Side-chain replacements in a minibinder for a Halomonas kinase

The target, 3-deoxy-D-manno-octulosonic acid kinase from Halomonas, or possibly one domain of it: MLRPYRRGGLVARLSERRYLWTGLERTRAFRELRLTAELLDQGLPVPRPVAAGVTRHGLTYEATLITVRLPGARALASLLKNGQADDALLQRVGATIRRFHDAGLDHVDLNVRNLLVDDGGKVWLIDLDRCRLRPHGAWKARNLERLGRSLEKFGAAEAMEAIQLGYTLG

The starting binder, 75 residues long: EEEYYFLVFNDNKFTKAKATSNKNKLSVSVKFHKDDKDEKDQEYIMKIVEDLAEIFYKRKNGKKDVEIKIKIELN

Folding the sequences together gives this model.
């Protein structure tokens, strides 16, 4: 379980376990920082990456990632729970996911907690741990199926229709 | 003795740093590019590196005081 750290507009995620060391650049933290920076450079809505840290313990390591906090941003999960996710927002969520898929981002943990909405209604994607850029493939449908299951857990399975519409219209 | 590796993103560039822990002392080397002359950017990067070093040290050693020494290297 990752523990959030908040200081002066920054958020840190710290690993709770150790991972096998296979080289500095192959660490999850360095890969996530570099991936996030690349997506930012493409103009995609990811929190600005700040830094990654790795502590090596012989054959294993622990990791940390720091990004800029998005003031006022709320998870889609929270908006759904409070009845605050209208169709226009859900279509923007779908369109945002489409932009990431067009860039090749396979988000292995796409769910209602990893989609944020800021005060201006802009949709953001977070938690790119273990994600990668891939050629077009069936993984896009699997990402959306995972999101659909996440919606069902929140009693909001019907929201997927508006999300899918936004995704399709791009 | 533990090794810490840091990567800082600023102004579309990455800056690497390494720290070594011995007792309650951290020795940190930050590798700036020779063409990086913006003092505000350097101060920002150094602050981030210091914060990261402190986080990792205290994660293992609790809230013990730590002495941080930083050495700047030009590439």
């Amino acid at each position: 379980m990752l523990r959030p750290y908040r200081r002066g507009g920054l958020v840190a995620r710290l690993s709770e376990r150790r991972y096998l060391w296979t080289g500095l650049e192959r660490t999850r933290a360095f890969r996530e920082l570099r991936l996030t920076a690349e997506l930012l450079d493409q103009g995609l809505p990811v929190p600005r990456p700040v830094a990654a840290g790795v502590t090596r313990h012989g054959l294993t390591y622990e990791a940390t990632l720091i990004t800029v906090r998005l003031p006022g941003a709320r998870a889609l999960a929270s908006l759904l729970k409070n009845g605050q996710a209208d169709d226009a927002l859900l279509q923007r969520v779908g369109a945002t996911i489409r932009r990431f898929h067009d860039a090749g981002l396979d988000h292995v943990d796409l769910n209602v907690r990893n989609l944020l909405v800021d005060d201006g209604g802009k949709v953001w994607l977070i938690d790119l741990d273990r994600c990668r850029l891939r050629p077009h493939g069936a993984w896009k449908a699997r990402n959306l199926e995972r999101l659909g299951r996440s919606l069902e857990k929140f009693g909001a399975a019907e929201a997927m229709e508006a999300i899918q519409l936004g995704y399709t219209l791009g | 003795e533990e090794e810490y590796y840091f990567l800082v993103f600023n102004d579309n560039k990455f800056t690497k740093a390494k720290a070594t822990s011995n007792k309650n002392k951290l020795s940190v080397s930050v590798k700036f590019h020779k063409d990086d002359k913006d003092e505000k950017d350097q101060e920002y990067i150094m602050k981030i590196v210091e914060d990261l070093a402190e986080i990792f040290y205290k994660r293992k050693n609790g809230k013990k005081d730590v002495e941080i020494k930083i050495k700047i290297e030009l590439n």

The site centers on an exposed target strand, Val50 to Arg56, which pairs with the binder's first strand through backbone hydrogen bonds. On one side, the binder's first two strands meet a helical target surface that includes Phe30, Leu33, Arg34 and Ala37. On the other, the binder's helix lies across the target's sheet. All structures and binding effects here are computed by a model, not measured. Each variant is built from and compared with the reference, the best design so far.

The first variant is F6M+L7F+K47Y+L52F. Binder Phe6 rests on target Gly53, Leu7 on target Phe30, Leu33 and Arg34, and Leu52 on target Ile66, while Lys47 has no steady partner. Computed binding falls sharply, and the model cannot place the binder reliably. Putting rings in place of both leucines may crowd the interface, but no single replacement can be blamed.

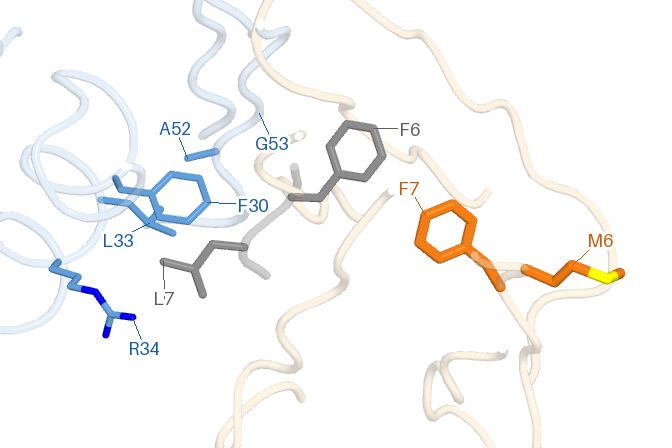
L7F and F6M laid onto the reference pose near target Phe30, Leu33, Arg34 and Gly53, with old side chains gray, new ones orange and target residues blue. Throughout, dashed lines are the polar contacts of just the one model drawn; the text follows the consensus of the predictions, so the two can differ.

Y5R replaces a binder ring that lies against target Trp21 and Leu24. Predicted binding is about the same. Arginine loses Trp21 but keeps Leu24 and the backbone hydrogen bond to target Val54. Its long aliphatic stem probably supplies part of the ring's packing.

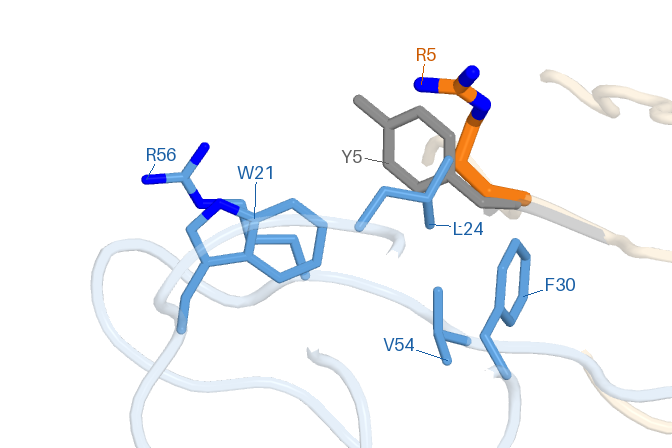
Y5R beside target Trp21, Leu24 and Val54.

F6Y+L7M+F9M+I48K alters binder Phe6 and Leu7 again, along with Phe9, which contacts target Ala37 and Pro49, and Ile48, which covers target Val50. The predicted effect is negative. Both methionines keep their predecessors' partners, Tyr6 only grazes the target, and Lys48 reaches target Leu10 as well as Val50. Flexible chains and a charge beside nonpolar residues may fit less well, though the contacts show no clear cause.

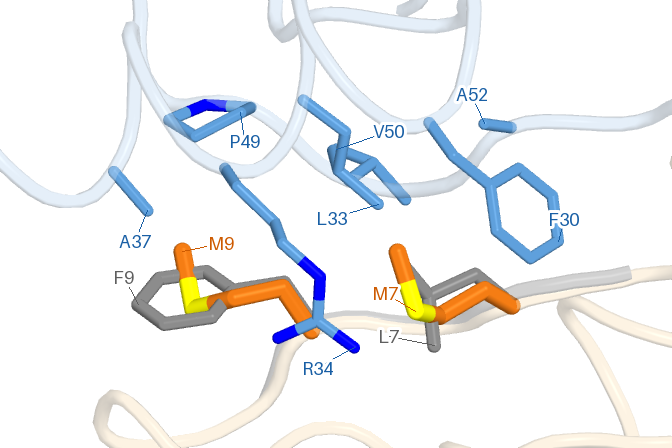
L7M and F9M with target Phe30, Leu33, Arg34, Ala37 and Pro49.

V8K+F14Q+K47A+F56N changes two binder residues with little or no contact, Val8 and Lys47, and two aromatic ones. Phe14 sits on target Leu33, Arg34 and Ala37, and Phe56 spans target Gly53 to Thr55 and Thr64. The variant is predicted to destabilize the complex greatly. Gln14 hardly reaches the target, and Asn56 offers only a hydrogen bond to Thr55. Lost nonpolar packing on both sides of the paired strands is the likely cost.

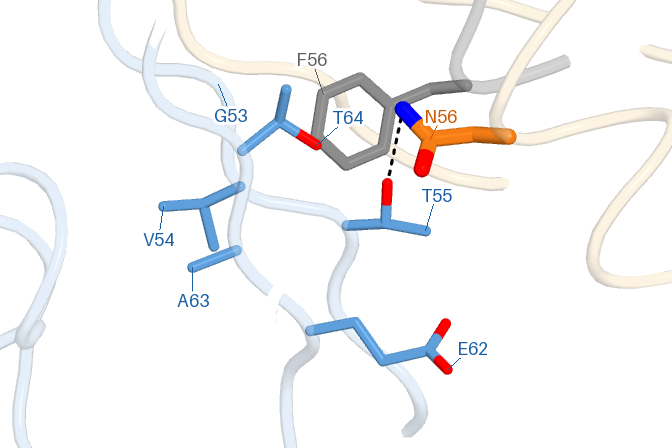
F56N near target Gly53, Val54, Thr55 and Thr64.

F6M+L7E+K16L+K47Y revisits binder positions 6, 7 and 47 and removes Lys16, which forms a salt bridge with target Glu25 but lies near the like-charged target Arg34. Computed binding hardly moves. Glu7 still touches target Phe30 and Leu33 and pairs with Arg34, while Leu16 settles on Phe30. These gains may offset the lost leucine and lysine contacts. The tolerance of F6M and K47Y here points to L7F or L52F as the trouble in the first variant.

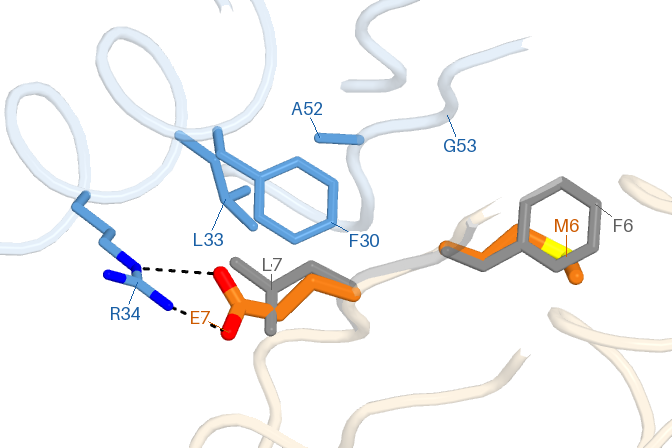
L7E and F6M near target Phe30, Leu33, Arg34 and Gly53.

F14M exchanges the binder ring on target Leu33, Arg34 and Ala37 for a flexible nonpolar chain. The predicted effect is neutral. Methionine holds Leu33 and Arg34 but gives up Ala37, and binder Phe9 gains target Leu40. This patch apparently does not require an aromatic partner.

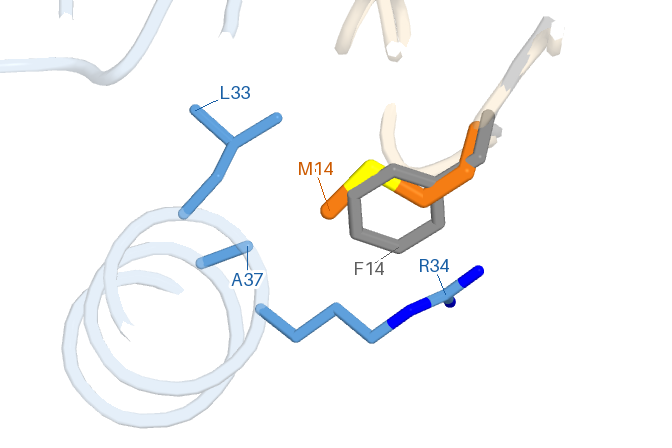
F14M against target Leu33, Arg34 and Ala37.

E3D+Y5H+L7A+F14D shortens binder Glu3, whose backbone bonds to target Arg56, and shrinks Tyr5, Leu7 and Phe14, which together cover the target's surface from Trp21 to Ala37. Computed binding goes down steeply. His5 packs only against target Leu24 and Ala7 only against Phe30, while Asp14 trades its packing for a salt bridge with Arg34. The backbone hydrogen bonds survive, suggesting that strand pairing needs side-chain packing to support it.

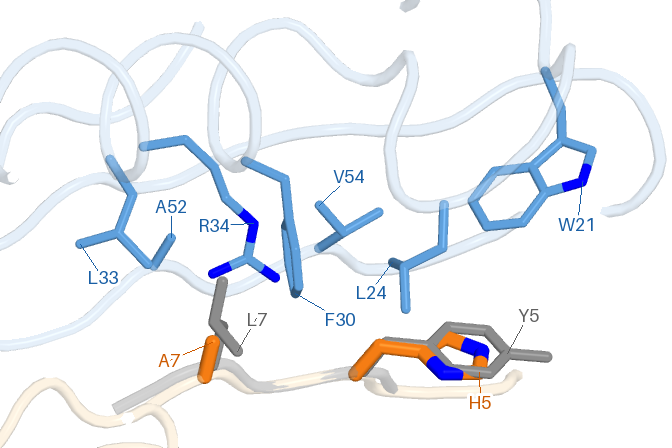
Y5H and L7A with target Trp21, Leu24, Phe30, Leu33 and Arg34.

L7W puts the largest side chain where the binder's leucine meets target Phe30, Leu33 and Arg34. It is predicted to impair binding. Tryptophan keeps Phe30 but leaves the other two for target Leu24, Ala52 and Val54, and binder Phe14 loses target Ala37. The ring system seems too large for the leucine's space, and its new contacts do not make up the difference.

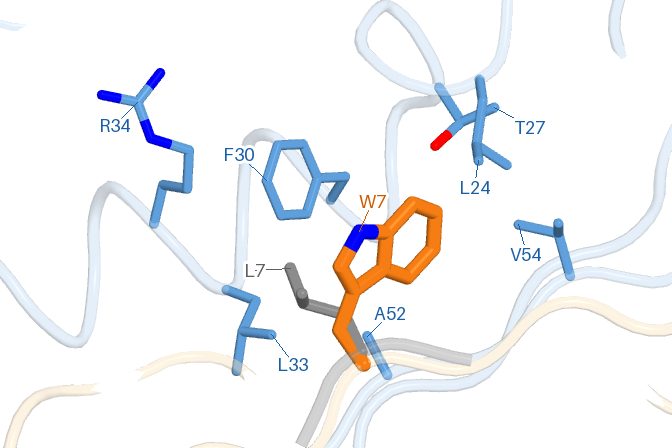
L7W among target Leu24, Phe30, Leu33, Arg34, Ala52 and Val54.

E3Q removes the charge from the binder residue whose backbone pairs with target Arg56. Computed binding stays level. Glutamine makes the same hydrogen bond, as expected for an interaction that does not involve the side chain.

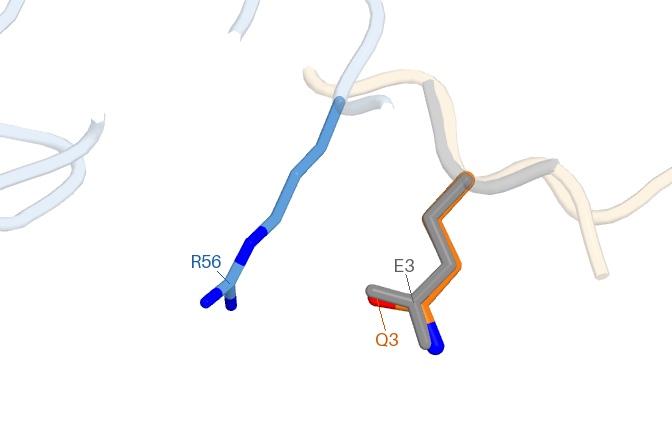
E3Q next to target Arg56.

E3D+F9L+F14I+I55R shortens binder Glu3, replaces the Phe9 and Phe14 rings around target Ala37, and introduces a charge at Ile55, which contacts target Tyr5. The predicted effect is strongly negative, and no dependable binding geometry emerges. Smaller side chains may leave the target's helix poorly covered, but this cannot be separated from the other replacements.

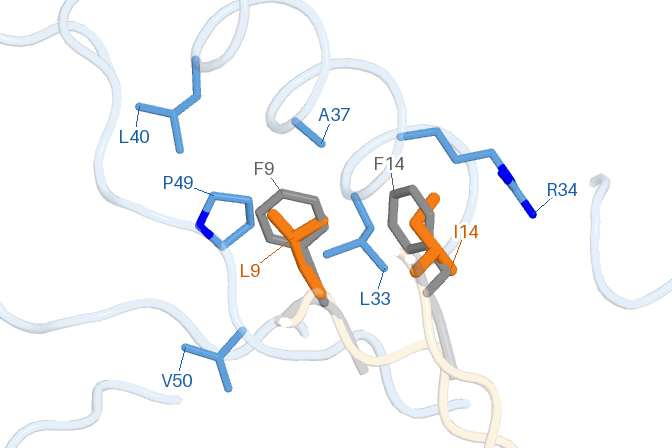
F9L and F14I near target Leu33, Arg34, Ala37 and Pro49.

F9Y+Y44N+L52K+K60Q adds a hydroxyl to binder Phe9, on target Ala37 and Pro49, and changes the binder's helix. There Tyr44 brushes target Arg48 and Val50, Leu52 contacts target Ile66, and Lys60 lies near target Arg18. Computed binding drops far below that of the reference. Tyr9 keeps its packing and adds a hydrogen bond to target Asp41, while Asn44 and Gln60 make little or no contact. Lys52 is a plausible cause, since it brings a charge against the nonpolar Ile66.

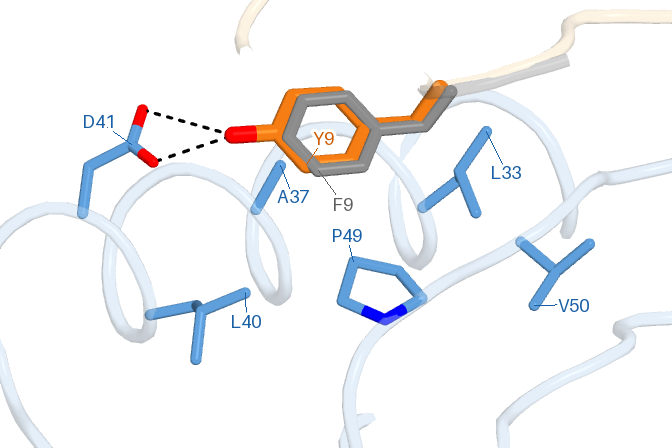
F9Y with target Ala37, Asp41 and Pro49.

F56M replaces the binder ring lying across target Gly53, Val54, Thr55 and Thr64. It is predicted to stabilize the complex, and this variant becomes the reference. Methionine packs only on Gly53 and Val54, but binder Leu52 now reaches target Ala51 and Ala52, and binder Glu3 forms a salt bridge with target Arg56. A slimmer chain that remains nonpolar, unlike the earlier asparagine, may let the helix settle better on the sheet.

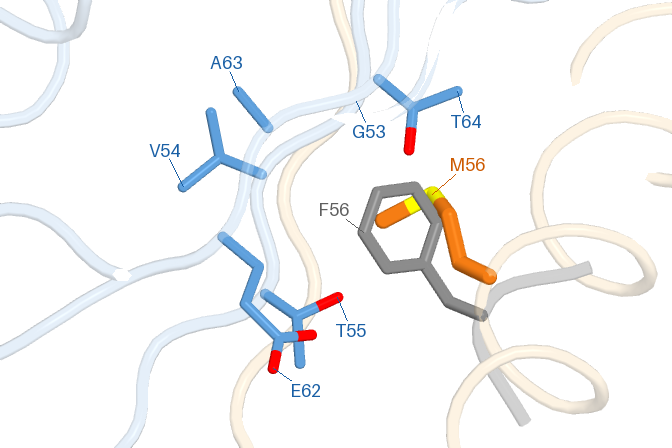
F56M over target Gly53, Val54, Thr55 and Thr64.

With Met56 in place, Y4L+L7M+Y44L+I48E changes binder Tyr4, on target Thr55, Leu7, on the target's helix, and Tyr44 and Ile48, both near target Val50. The variant is predicted to impair binding severely. Leu4 and Met7 keep the old contacts, but Leu44 has none and Glu48 scarcely touches Val50. The salt bridge from binder Glu54 to target Arg7 also disappears. Uncovering Val50 and placing a charge nearby may account for much of the loss.

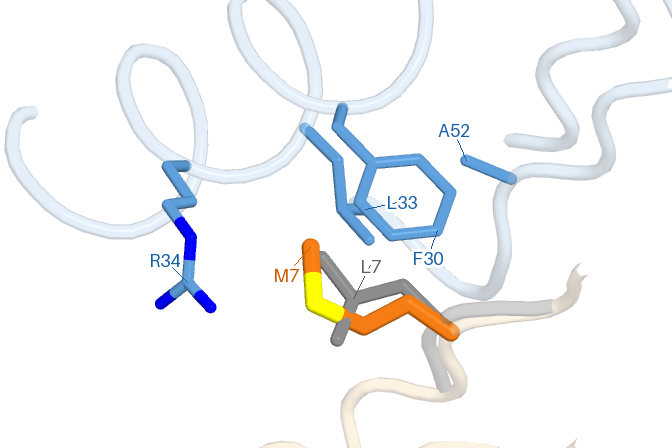
L7M against target Phe30, Leu33 and Arg34.

In F6M+V8S+D51R+R59K, binder Phe6, Val8 and Asp51 have only glancing contacts in the reference, whereas Arg59 packs against target Leu14 and Glu62 and hydrogen bonds to target Ser15 and Ala63. Predicted binding is essentially unchanged. Met6 and Ser8 stay marginal, and Arg51 has no steady partner. Lys59 keeps Leu14 and the Ser15 backbone and forms a salt bridge with Glu62, so either long, positive side chain seems to serve.

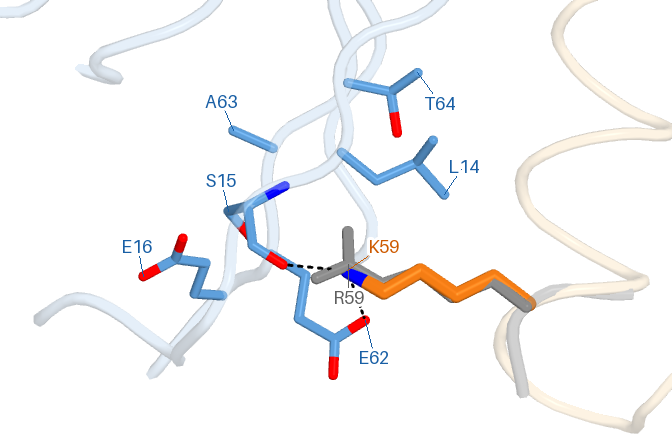
R59K with target Leu14, Ser15, Glu62 and Ala63.

Y5D+F6Q+I48Y+E54D replaces binder Tyr5, on target Trp21 and Leu24, the lightly engaged Phe6, Ile48, on target Val50, and Glu54, paired with target Arg7. Computed binding goes down drastically, leaving the binder's position uncertain. Aspartate lacks the long stem that arginine offered at position 5, which may matter, although the other replacements could contribute as much.

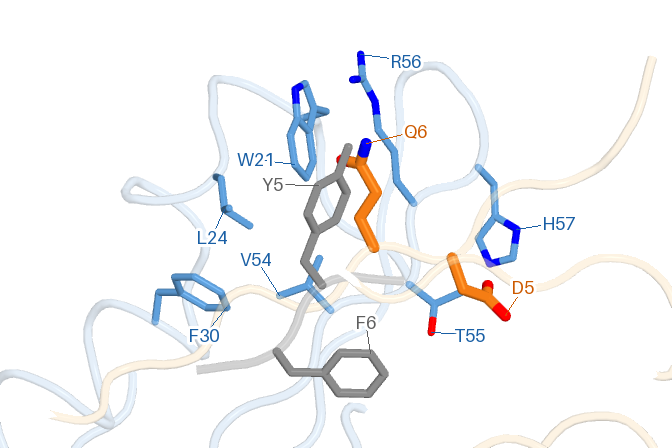
Y5D and F6Q laid onto the reference pose near target Trp21, Leu24, Phe30 and Val54.

K60R keeps the binder's positive charge near target Arg18. No appreciable change in binding is predicted. Arginine packs against target His57 and forms a salt bridge with target Glu62, but the like charges remain close, and binder Leu52 loses target Ala51. The gains and losses may cancel.

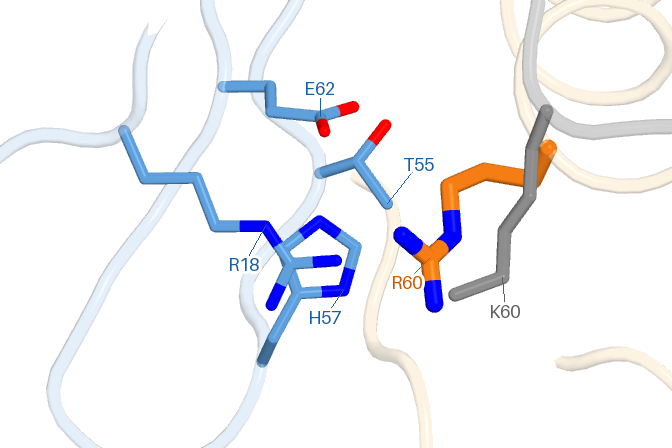
K60R near target Arg18, His57 and Glu62.

T15V+V49T+K60R+K63G combines that replacement beside target Arg18 with changes at binder Thr15, Val49 and Lys63, none of which steadily touches the target. Computed binding goes up, and all four replacements are kept. Arg60 again meets target His57 and Glu62, now with a hydrogen bond to His57, and binder Tyr5 gains packing on target Val54. Since K60R alone is neutral, the other replacements presumably help by adjusting the binder's own structure. They still make no steady contact, so the interface does not reveal which matters.

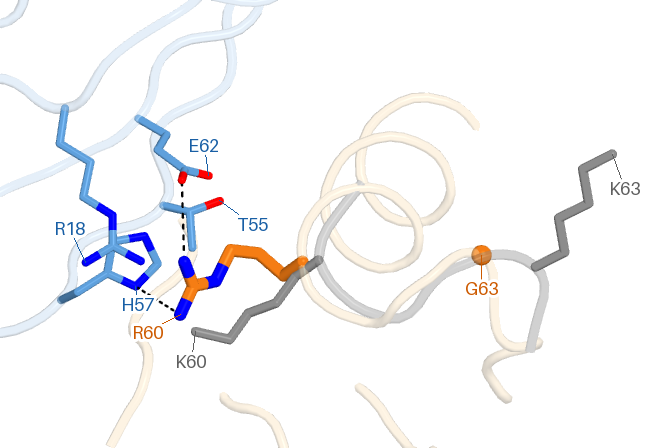
K60R and K63G with target Arg18, Thr55, His57 and Glu62.

This variant is the best overall. It carries T15V+V49T+F56M+K60R+K63G, has a confidently modelled interface, and is predicted to bind far better than the starting design.

Its sequence is: EEEYYFLVFNDNKFVKAKATSNKNKLSVSVKFHKDDKDEKDQEYIMKITEDLAEIMYKRRNGGKDVEIKIKIELN

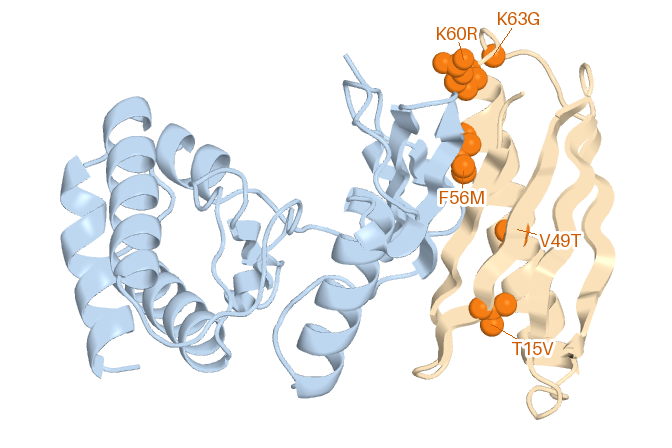
The final complex, with the target pale blue, the binder pale orange and side chains that differ from the start as orange spheres.

The predictions favor a binder that pairs its backbone with target Val50, Ala52, Val54 and Arg56, through binder positions 9, 7, 5 and 3, and packs on both sides of that strand. Against the target's helices, they favor a medium-sized side chain such as leucine at binder position 7, phenylalanine at 9, and phenylalanine or methionine at 14. Position 5 accepts tyrosine or a long arginine. Glutamate at 7, paired with target Arg34, is tolerated in a variant that also has leucine at 16.

Against the target's sheet, the favored binder has aliphatic side chains at 48, 52 and 55 and methionine at 56, the only replacement predicted to improve binding by itself. Long, positive side chains at 59 and 60 suit target Glu62, while binder positions 6, 8, 47 and 51 appear permissive.

The clearest thing to avoid is excess bulk at position 7. Short polar residues at 5, 14 or 56 and charges at 48, 52 or 55 also accompany large predicted losses, although only in combinations that leave their individual effects uncertain. An added hydrogen bond or salt bridge does not reliably make up for lost nonpolar packing in these models.